# Substitutions in a nanobody designed against a DUF427 protein

The starting design was a 126-residue nanobody directed at a DUF427 domain-containing protein from Flavobacteriaceae. All structures and effects on binding described here were computed, not measured.

Target sequence: MKYRASWNGEILAESSEIKEIEGNKYFPQNSLNKQFFKETETHTTCSWKGKASYFNIDVAGKTNKMAAWYYPNPTPLAKEIKDYVAFWKGVEITEEG

Starting nanobody: QVQLQESGGGLVAAGGSLRLSCAASGNSISIYNVGWYRQAPGKERELVASILTDGRGFYADSVKGRFTISRDNAKNTVYLAMASLKPEDTAVYYCAAELPLPPPMRRPGGDEYLYWGQGTQVTVSS

Folding the sequences together gives this model.
């Protein structure tokens, strides 16, 4: 099953190797169109997944702040999603039928 | 606010089994992710198992295949079934509850949303 993340007319990521945790689809790093992703200094912490890092998404001069997150150093319980990227804030996730 | 009380610890021979209980009061356990942590003398507290509100369980490699976390929302209780116990499983075991907020809704730098029990001792003899 292939999934695609899109925003502001561009494909941000596309992969058939998705992990789904707590209702979020996590894309492998190698599936990202990295030109649209900008690192931030913002972090949040989940007790069982660990500390999340965030990207801003820049497309066609518009910025979607903190629209993607990932866990570069997850807890042992969440190691399967290490570096995988999930999206929110209007990023559209579609299933290829 | 939720209050948690662990029970079911004790002394057990290597290879034996125990079931720990984490009984909740003051709020429904059903809205929380619940983790079991352990702390052995001279070591840091470590998360060994977590169960999500949807019932999926996750485990540290050191206990995978031997421990099973489960929840019974009707009894307001989370369990940790421990089998094939080893001396290195000896520790004080704590349960902790956290609301499963999406990462962007969490406060930056904070992981202070855990409600802790008081702990129960598990001792595994050779």

Residues are numbered sequentially along each chain, not by an antibody scheme.

The nanobody's framework Leu47 and CDR2 residues Ser50, Leu52 and Phe58 gathered around target Trp48. Nearby, binder Asn33 hydrogen-bonded to target Glu22, and binder Asp61 formed a salt bridge with target Lys79. CDR3 lay along the target's 43–47 segment, with hydrogen bonds from Glu98 to target Ser47 and from the Gly109 backbone to that of target His43. Its Pro103 and Pro104 reached an aromatic patch formed by target Tyr54, Trp69 and Trp88.

Each design was made from, and compared with, the best so far, called the reference.

## 1. Pro103→Gly

In CDR3, Pro103 rested on target Trp69, and its backbone hydrogen-bonded to target Thr44 and Tyr54. The glycine variant behaved in the prediction as a binder equivalent to the reference, which was kept. Gly103 only grazed target Asn24, Trp69 and Trp88, and binder Arg106 came off target Thr44. This proline's contacts apparently contributed little on balance.

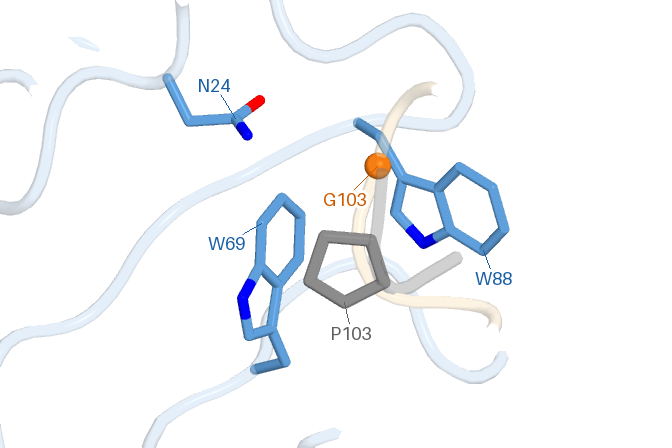
Pro103→Gly near target Asn24, Trp69 and Trp88, with the old binder laid onto the new pose, the old side chain gray, the new residue orange and the target's residues blue. Only one of the repeated predictions is pictured each time, with dashes for its possible hydrogen bonds; the text goes by what most predictions agree on, which may be fewer bonds.

## 2. Phe58→Trp

Phe58, in CDR2, sat against target Ile21, Trp48 and Leu77. With tryptophan there, the complex was predicted to form far less readily. No reliable pose emerged. The larger indole may not fit among these three hydrophobic side chains.

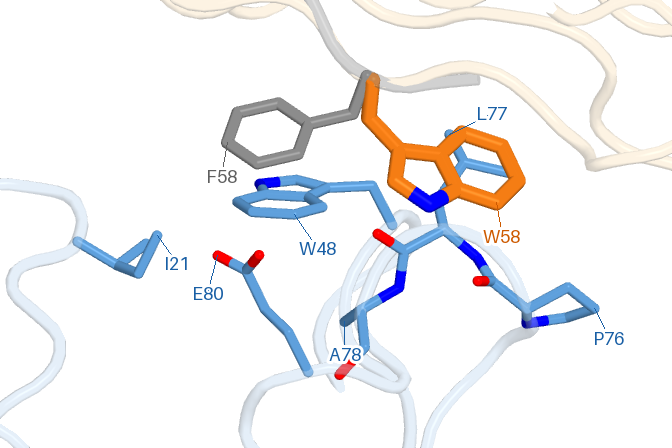
Phe58→Trp laid onto the earlier design's pose, with target Ile21, Trp48, Pro76, Leu77, Ala78 and Glu80.

## 3. Pro100→His

Pro100, in CDR3, just brushed target Glu22. The histidine variant was about the same as the reference in predicted binding and was not retained. His100 made fuller contact with Glu22, but the backbone of binder Pro103 lost its hydrogen bond to target Thr44. Gain and loss may have cancelled.

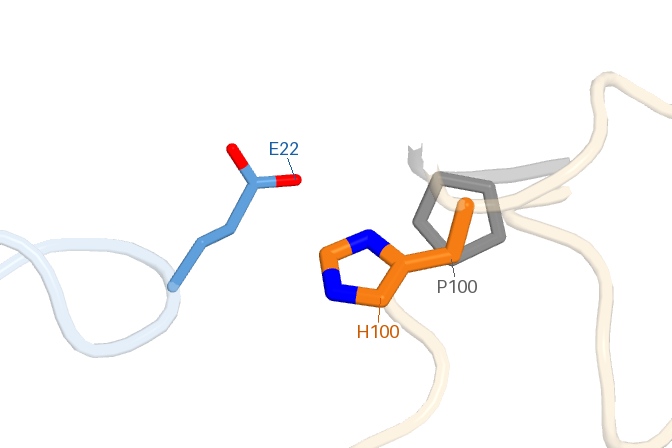
Pro100→His beside target Glu22.

## 4. Leu114→Gln

Leu114, late in CDR3, lay against target Ser47. Introducing glutamine loosened the modelled binding. Gln114 hydrogen-bonded to Ser47, while binder Pro104 left target Trp69 and binder Arg106 left target Thr44. A polar group that pairs equally well with water may have been a poor exchange for leucine's nonpolar cover.

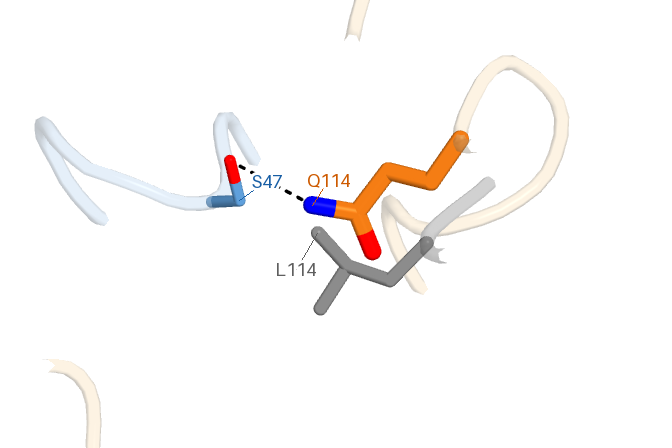
Leu114→Gln beside target Ser47.

## 5. Arg107→Gln

Arg107, also in CDR3, made only marginal contact with target Thr44. The complex bearing glutamine was predicted to be looser than the reference's. Gln107 found no lasting partner, and the same two neighbouring contacts disappeared as in design 4. So slight an original contact hardly explains the result; the arginine may have helped through its charge or by supporting the loop.

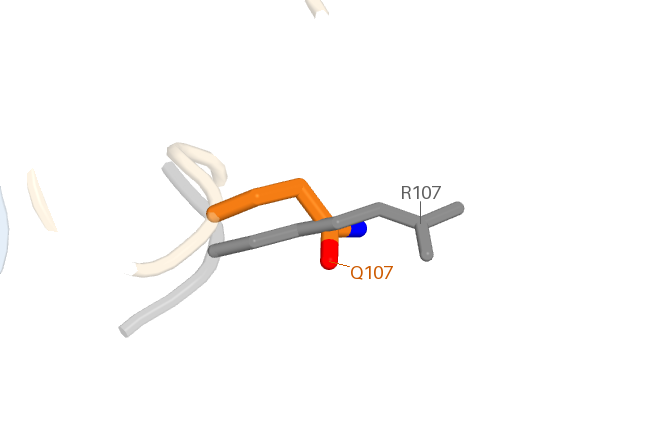
Arg107→Gln, with no target residue close enough to be drawn.

## 6. Pro104→Gly

Pro104, in CDR3, nestled against target Tyr54, Trp69 and Trp88. Under substitution to glycine, predicted affinity fell sharply, and the binder could not be placed with confidence. Proline stacks well on aromatic faces and restrains the backbone, so glycine probably cost both packing and loop shape.

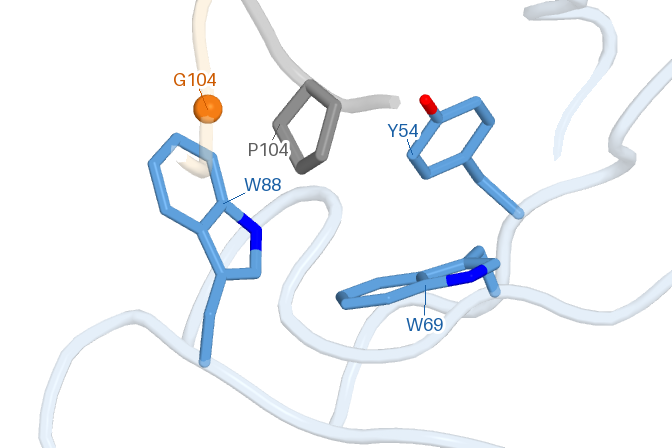
Pro104→Gly laid onto the earlier design's pose, with target Tyr54, Trp69 and Trp88.

## 7. Leu52→Thr and Phe58→Tyr

Both CDR2 residues touched target Trp48, and Phe58 also met target Ile21 and Leu77. The double variant behaved as an improved binder in the prediction and became the reference.

Thr52 stayed on Trp48 and added contact with target Glu22, while Tyr58 kept all three of phenylalanine's partners. In CDR3, Pro103 gained packing with target Tyr54 and Pro104 lost it with target Trp69. A small polar threonine plausibly suits the border between an indole and a carboxylate, and tyrosine preserves the six-membered ring, but neither substitution can be credited alone.

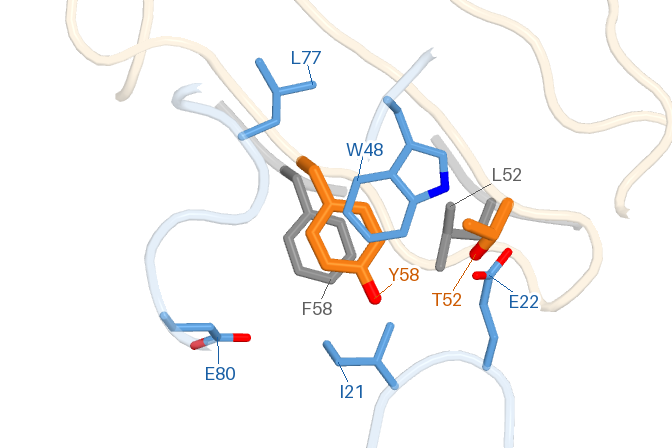
Leu52→Thr and Phe58→Tyr with target Ile21, Glu22, Trp48, Leu77 and Glu80.

## 8. Tyr58→Val and Arg106→His

Tyr58 spanned target Ile21, Trp48 and Leu77. Arg106, in CDR3, lay on target Thr44 and Cys46, close to the like charge of target Lys49. With both substitutions, the complex was expected to form much less readily, and the modelling gave no convincing pose. Valine is probably too short to stand in for the ring, although the histidine may have contributed too.

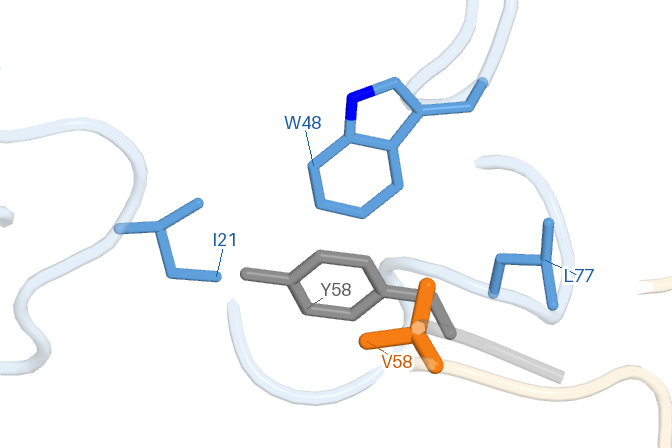
Tyr58→Val with target Ile21, Trp48 and Leu77.

## 9. Gly110→Ala

Gly110, in CDR3, lightly touched target Thr45. The alanine variant was a weaker predicted binder than the reference. Its methyl group settled against Thr45, while binder Pro103 lost its packing with target Tyr54. Despite the added contact, the loop may need a backbone conformation or close approach that glycine allows more easily.

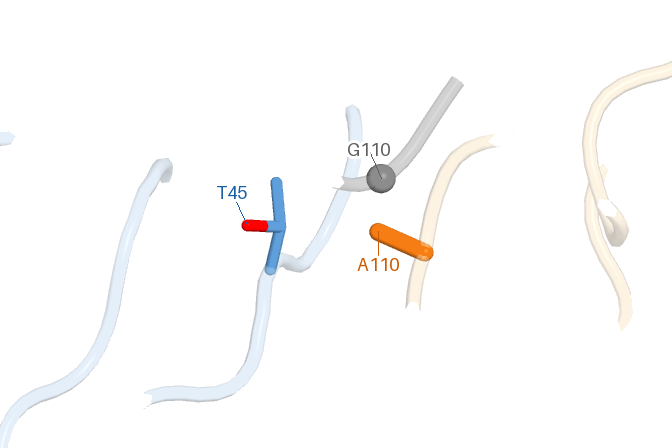
Gly110→Ala beside target Thr45.

## 10. Tyr58→Asp

The ring of binder Tyr58 covered target Ile21, Trp48 and Leu77. Putting aspartate in its place greatly loosened predicted binding and left no trustworthy pose. The likely cost was twofold: the ring's packing was gone, and a charge faced a hydrophobic patch.

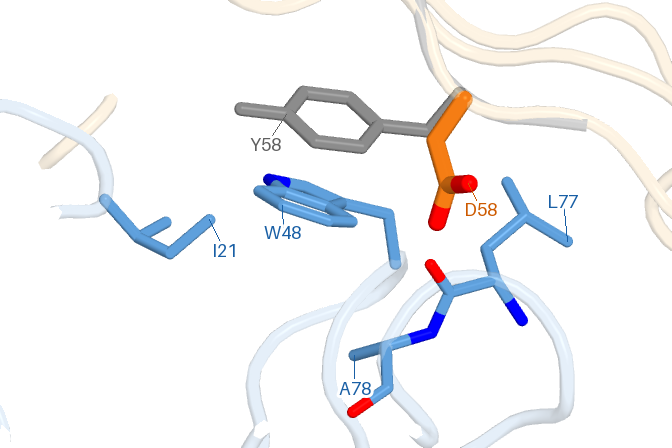
Tyr58→Asp laid onto the earlier design's pose, with target Ile21, Trp48, Leu77 and Ala78.

## 11. Pro100→His

The substitution from design 3 was now made alongside Thr52 and Tyr58, with Pro100 still only skimming target Glu22. The resulting complex was predicted to be tighter, and this design became the reference.

His100 both packed against Glu22 and hydrogen-bonded to it, although binder Pro103 gave up its packing with target Tyr54. That hydrogen bond was absent in design 3 and may account for the difference. The altered CDR2, with Thr52 also touching Glu22, perhaps helped align the carboxylate with the imidazole.

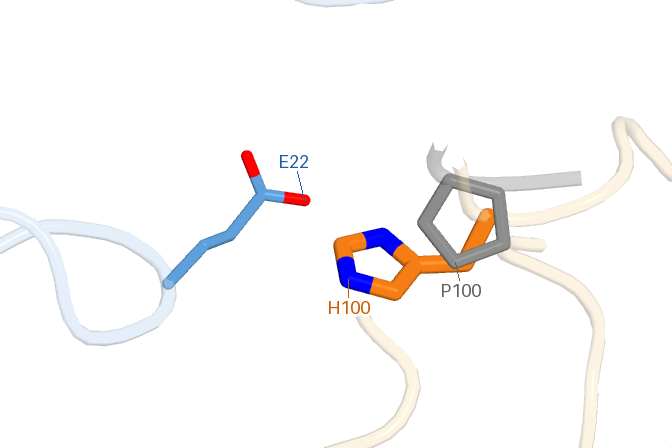
Pro100→His with target Glu22.

## 12. Ser50→Asn

Ser50, in CDR2, lay against target Trp48. With asparagine, computed affinity went up, and the substitution was carried into a new reference that also held Thr52, Tyr58 and His100. Asn50 kept the contact, and binder Asn33 now packed against Trp48 too. The somewhat larger side chain probably completed a snugger enclosure of the indole.

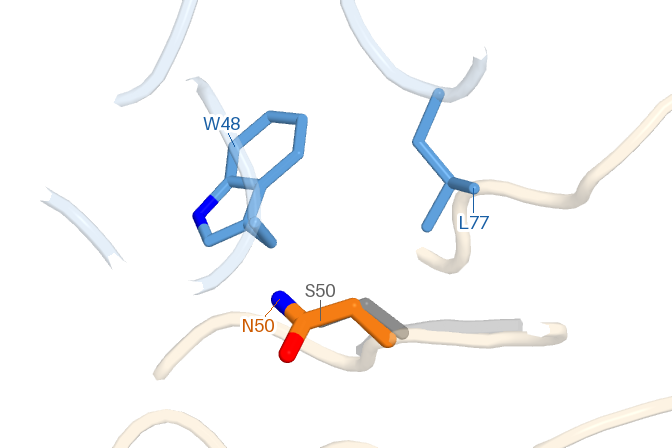
Ser50→Asn with target Trp48 and Leu77.

## 13. Tyr58→Leu

Binder Tyr58 still bridged target Ile21, Trp48 and Leu77. The leucine variant behaved as a severely compromised binder in the prediction. Leu58 held Trp48 and Leu77 but not Ile21, which binder Arg56 contacted instead, and binder His100 lost its hydrogen bond to target Glu22. Hydrophobicity alone seemed insufficient: taken with the tryptophan, valine and aspartate designs, this suggested a need for a flat ring of about phenylalanine's size.

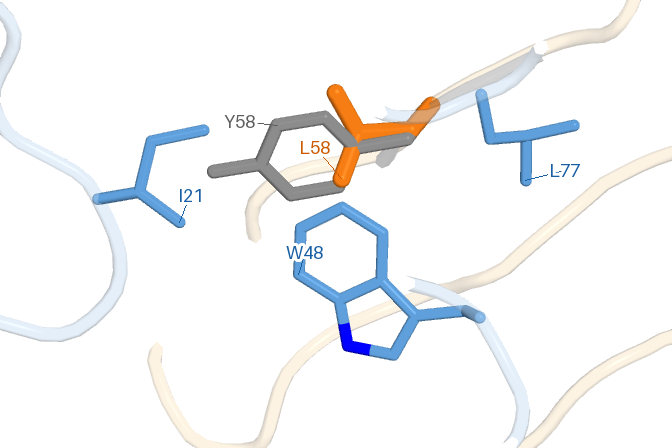
Tyr58→Leu with target Ile21, Trp48 and Leu77.

## 14. Arg106→Tyr

In the current reference, Arg106 lay on target Thr44 and Cys46 and hydrogen-bonded to the backbone of target Thr45. With tyrosine, the complex was predicted to form about as readily, so the reference stood. Tyr106 kept only the Cys46 contact, implying that arginine's charge and hydrogen bond brought little net benefit.

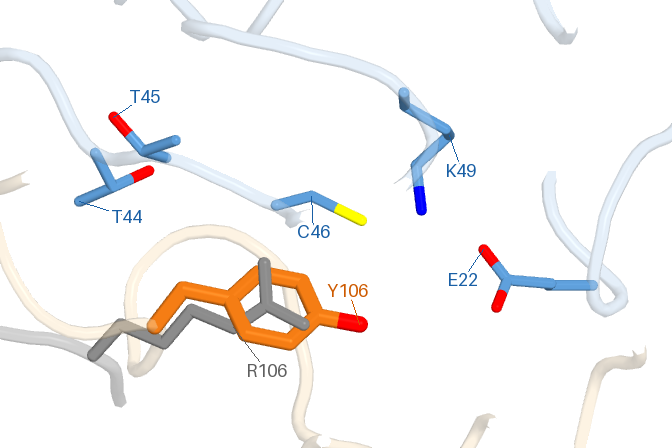
Arg106→Tyr with target Glu22, Thr44, Thr45, Cys46 and Lys49.

## 15. Asp111→Gln

Asp111, in CDR3, had no persistent contact with the target. The glutamine variant was essentially no different from the reference in predicted binding and was set aside. Gln111 just reached target Ser47, as might be expected of a peripheral position where charge matters little.

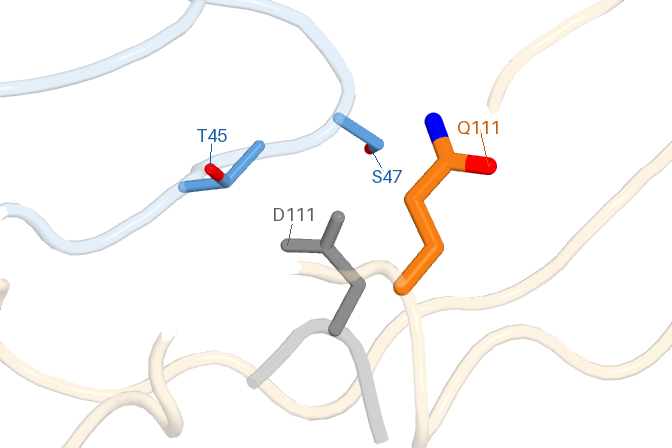
Asp111→Gln near target Thr45 and Ser47.

## 16. Thr52→Glu and Arg106→His

Binder Thr52 touched target Glu22 and Trp48, while binder Arg106 ran along target Thr44, Thr45 and Cys46. Together, the substitutions drastically loosened modelled binding, and no dependable pose was found. Glu52 would bring a negative charge beside Glu22, a plausible source of repulsion. However, His106 was also present in design 8 and was never tested alone, so its share remained unknown.

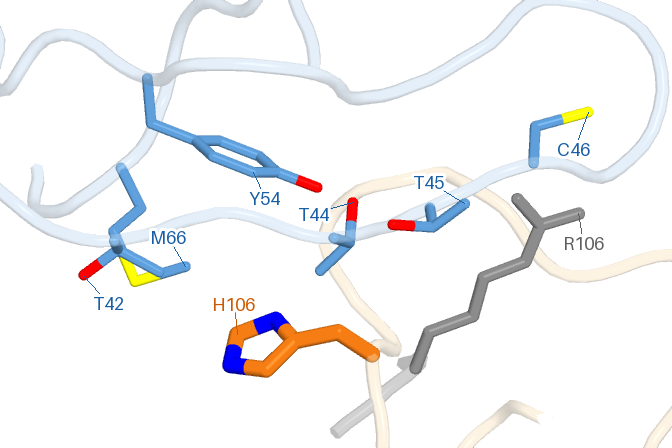
Arg106→His with target Thr42, Thr44, Thr45, Cys46, Tyr54 and Met66.

## 17. Pro103→Gly and Arg106→Val

Binder Pro103 now packed against target Tyr54 and Trp69, with a backbone hydrogen bond to Tyr54, and Arg106 contacted target residues 44–46. The complex bearing both substitutions was predicted to be about as tight as that of the reference, which was retained. Gly103 merely skirted target Asn24, Trp69 and Trp88, Val106 rested on target Thr44, and binder Asn33 came away from target Trp48. As designs 1 and 14 had suggested, neither original side chain appeared essential.

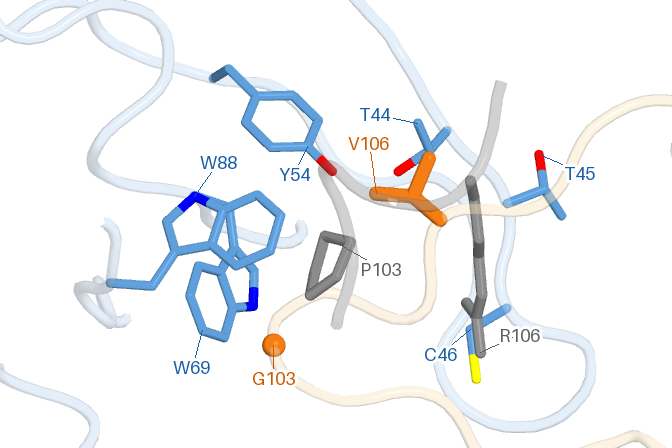
Pro103→Gly and Arg106→Val with target Thr44, Thr45, Cys46, Tyr54, Trp69 and Trp88.

## 18. Arg106→Val and Pro108→Thr

In CDR3, Arg106 lay along target residues 44–46 and Pro108 against target Thr42. Under this pair of substitutions, predicted affinity held roughly steady, and the reference was unchanged. Val106 made only glancing contact with target Thr44 and Thr45, as did Thr108 with target His43 and Thr44. Close side-chain packing by this part of the loop was apparently dispensable.

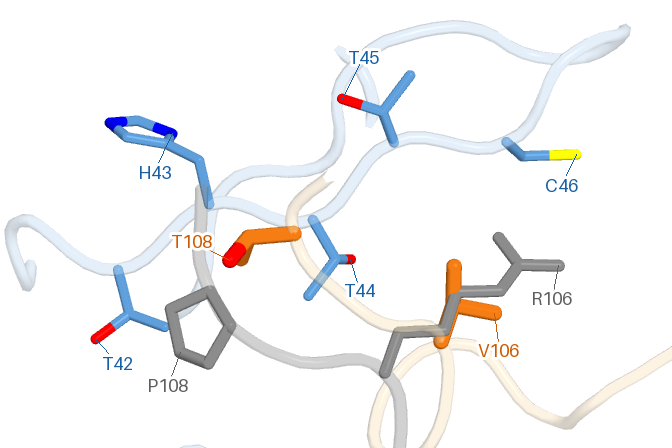
Arg106→Val and Pro108→Thr with target Thr42, His43, Thr44, Thr45 and Cys46.

## 19. Arg106→Pro

Binder Arg106 again started from its contacts with target Thr44 and Cys46 and its hydrogen bond to the Thr45 backbone. The proline variant behaved in the prediction much like the reference and did not replace it. Pro106 met target Met66 instead, and the backbone of binder Pro103 lost its hydrogen bond to target Tyr54. The loop seemed able to exchange one modest set of contacts for another.

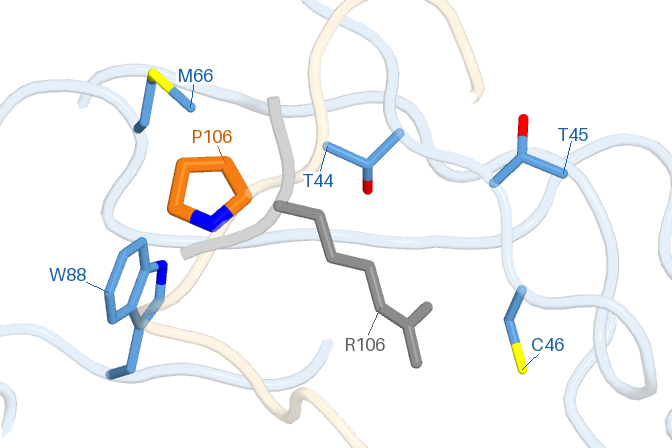
Arg106→Pro with target Thr44, Thr45, Cys46, Met66 and Trp88.

## The final design and what the target wants

The best design overall was design 12, carrying Ser50→Asn, Leu52→Thr, Phe58→Tyr and Pro100→His. It was predicted to bind far better than the start, with a confidently modelled interface.

Final nanobody: QVQLQESGGGLVAAGGSLRLSCAASGNSISIYNVGWYRQAPGKERELVANITTDGRGYYADSVKGRFTISRDNAKNTVYLAMASLKPEDTAVYYCAAELHLPPPMRRPGGDEYLYWGQGTQVTVSS

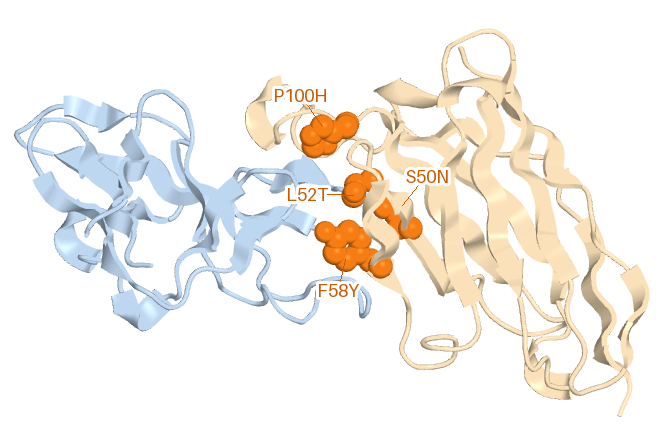
The whole final complex, with the target pale blue, the binder pale orange and the side chains that differ from the start as orange spheres.

The predictions favored a close enclosure of target Trp48, with tyrosine or phenylalanine at binder position 58 reaching across to target Ile21 and Leu77, and asparagine at 50. Around target Glu22 they favored uncharged polar residues: threonine at 52, tested only together with Tyr58, and histidine at 100, which helped only after those two were in place.

In CDR3 they favored Pro104 against the target's aromatic patch, nonpolar Leu114 on target Ser47, and retention of Arg107 and Gly110 despite their sparse contacts. Binder positions 103, 106, 108 and 111 accepted some variation without gain. The polar contacts of binder Asn33, Asp61, Glu98 and Gly109 were present in both the starting and final designs, but these residues were never substituted.

The predictions argued most strongly against a bulkier, aliphatic or acidic residue at binder position 58 and against glycine at 104. Glutamate at 52 and histidine at 106 also warranted caution, though each appeared only in double substitutions.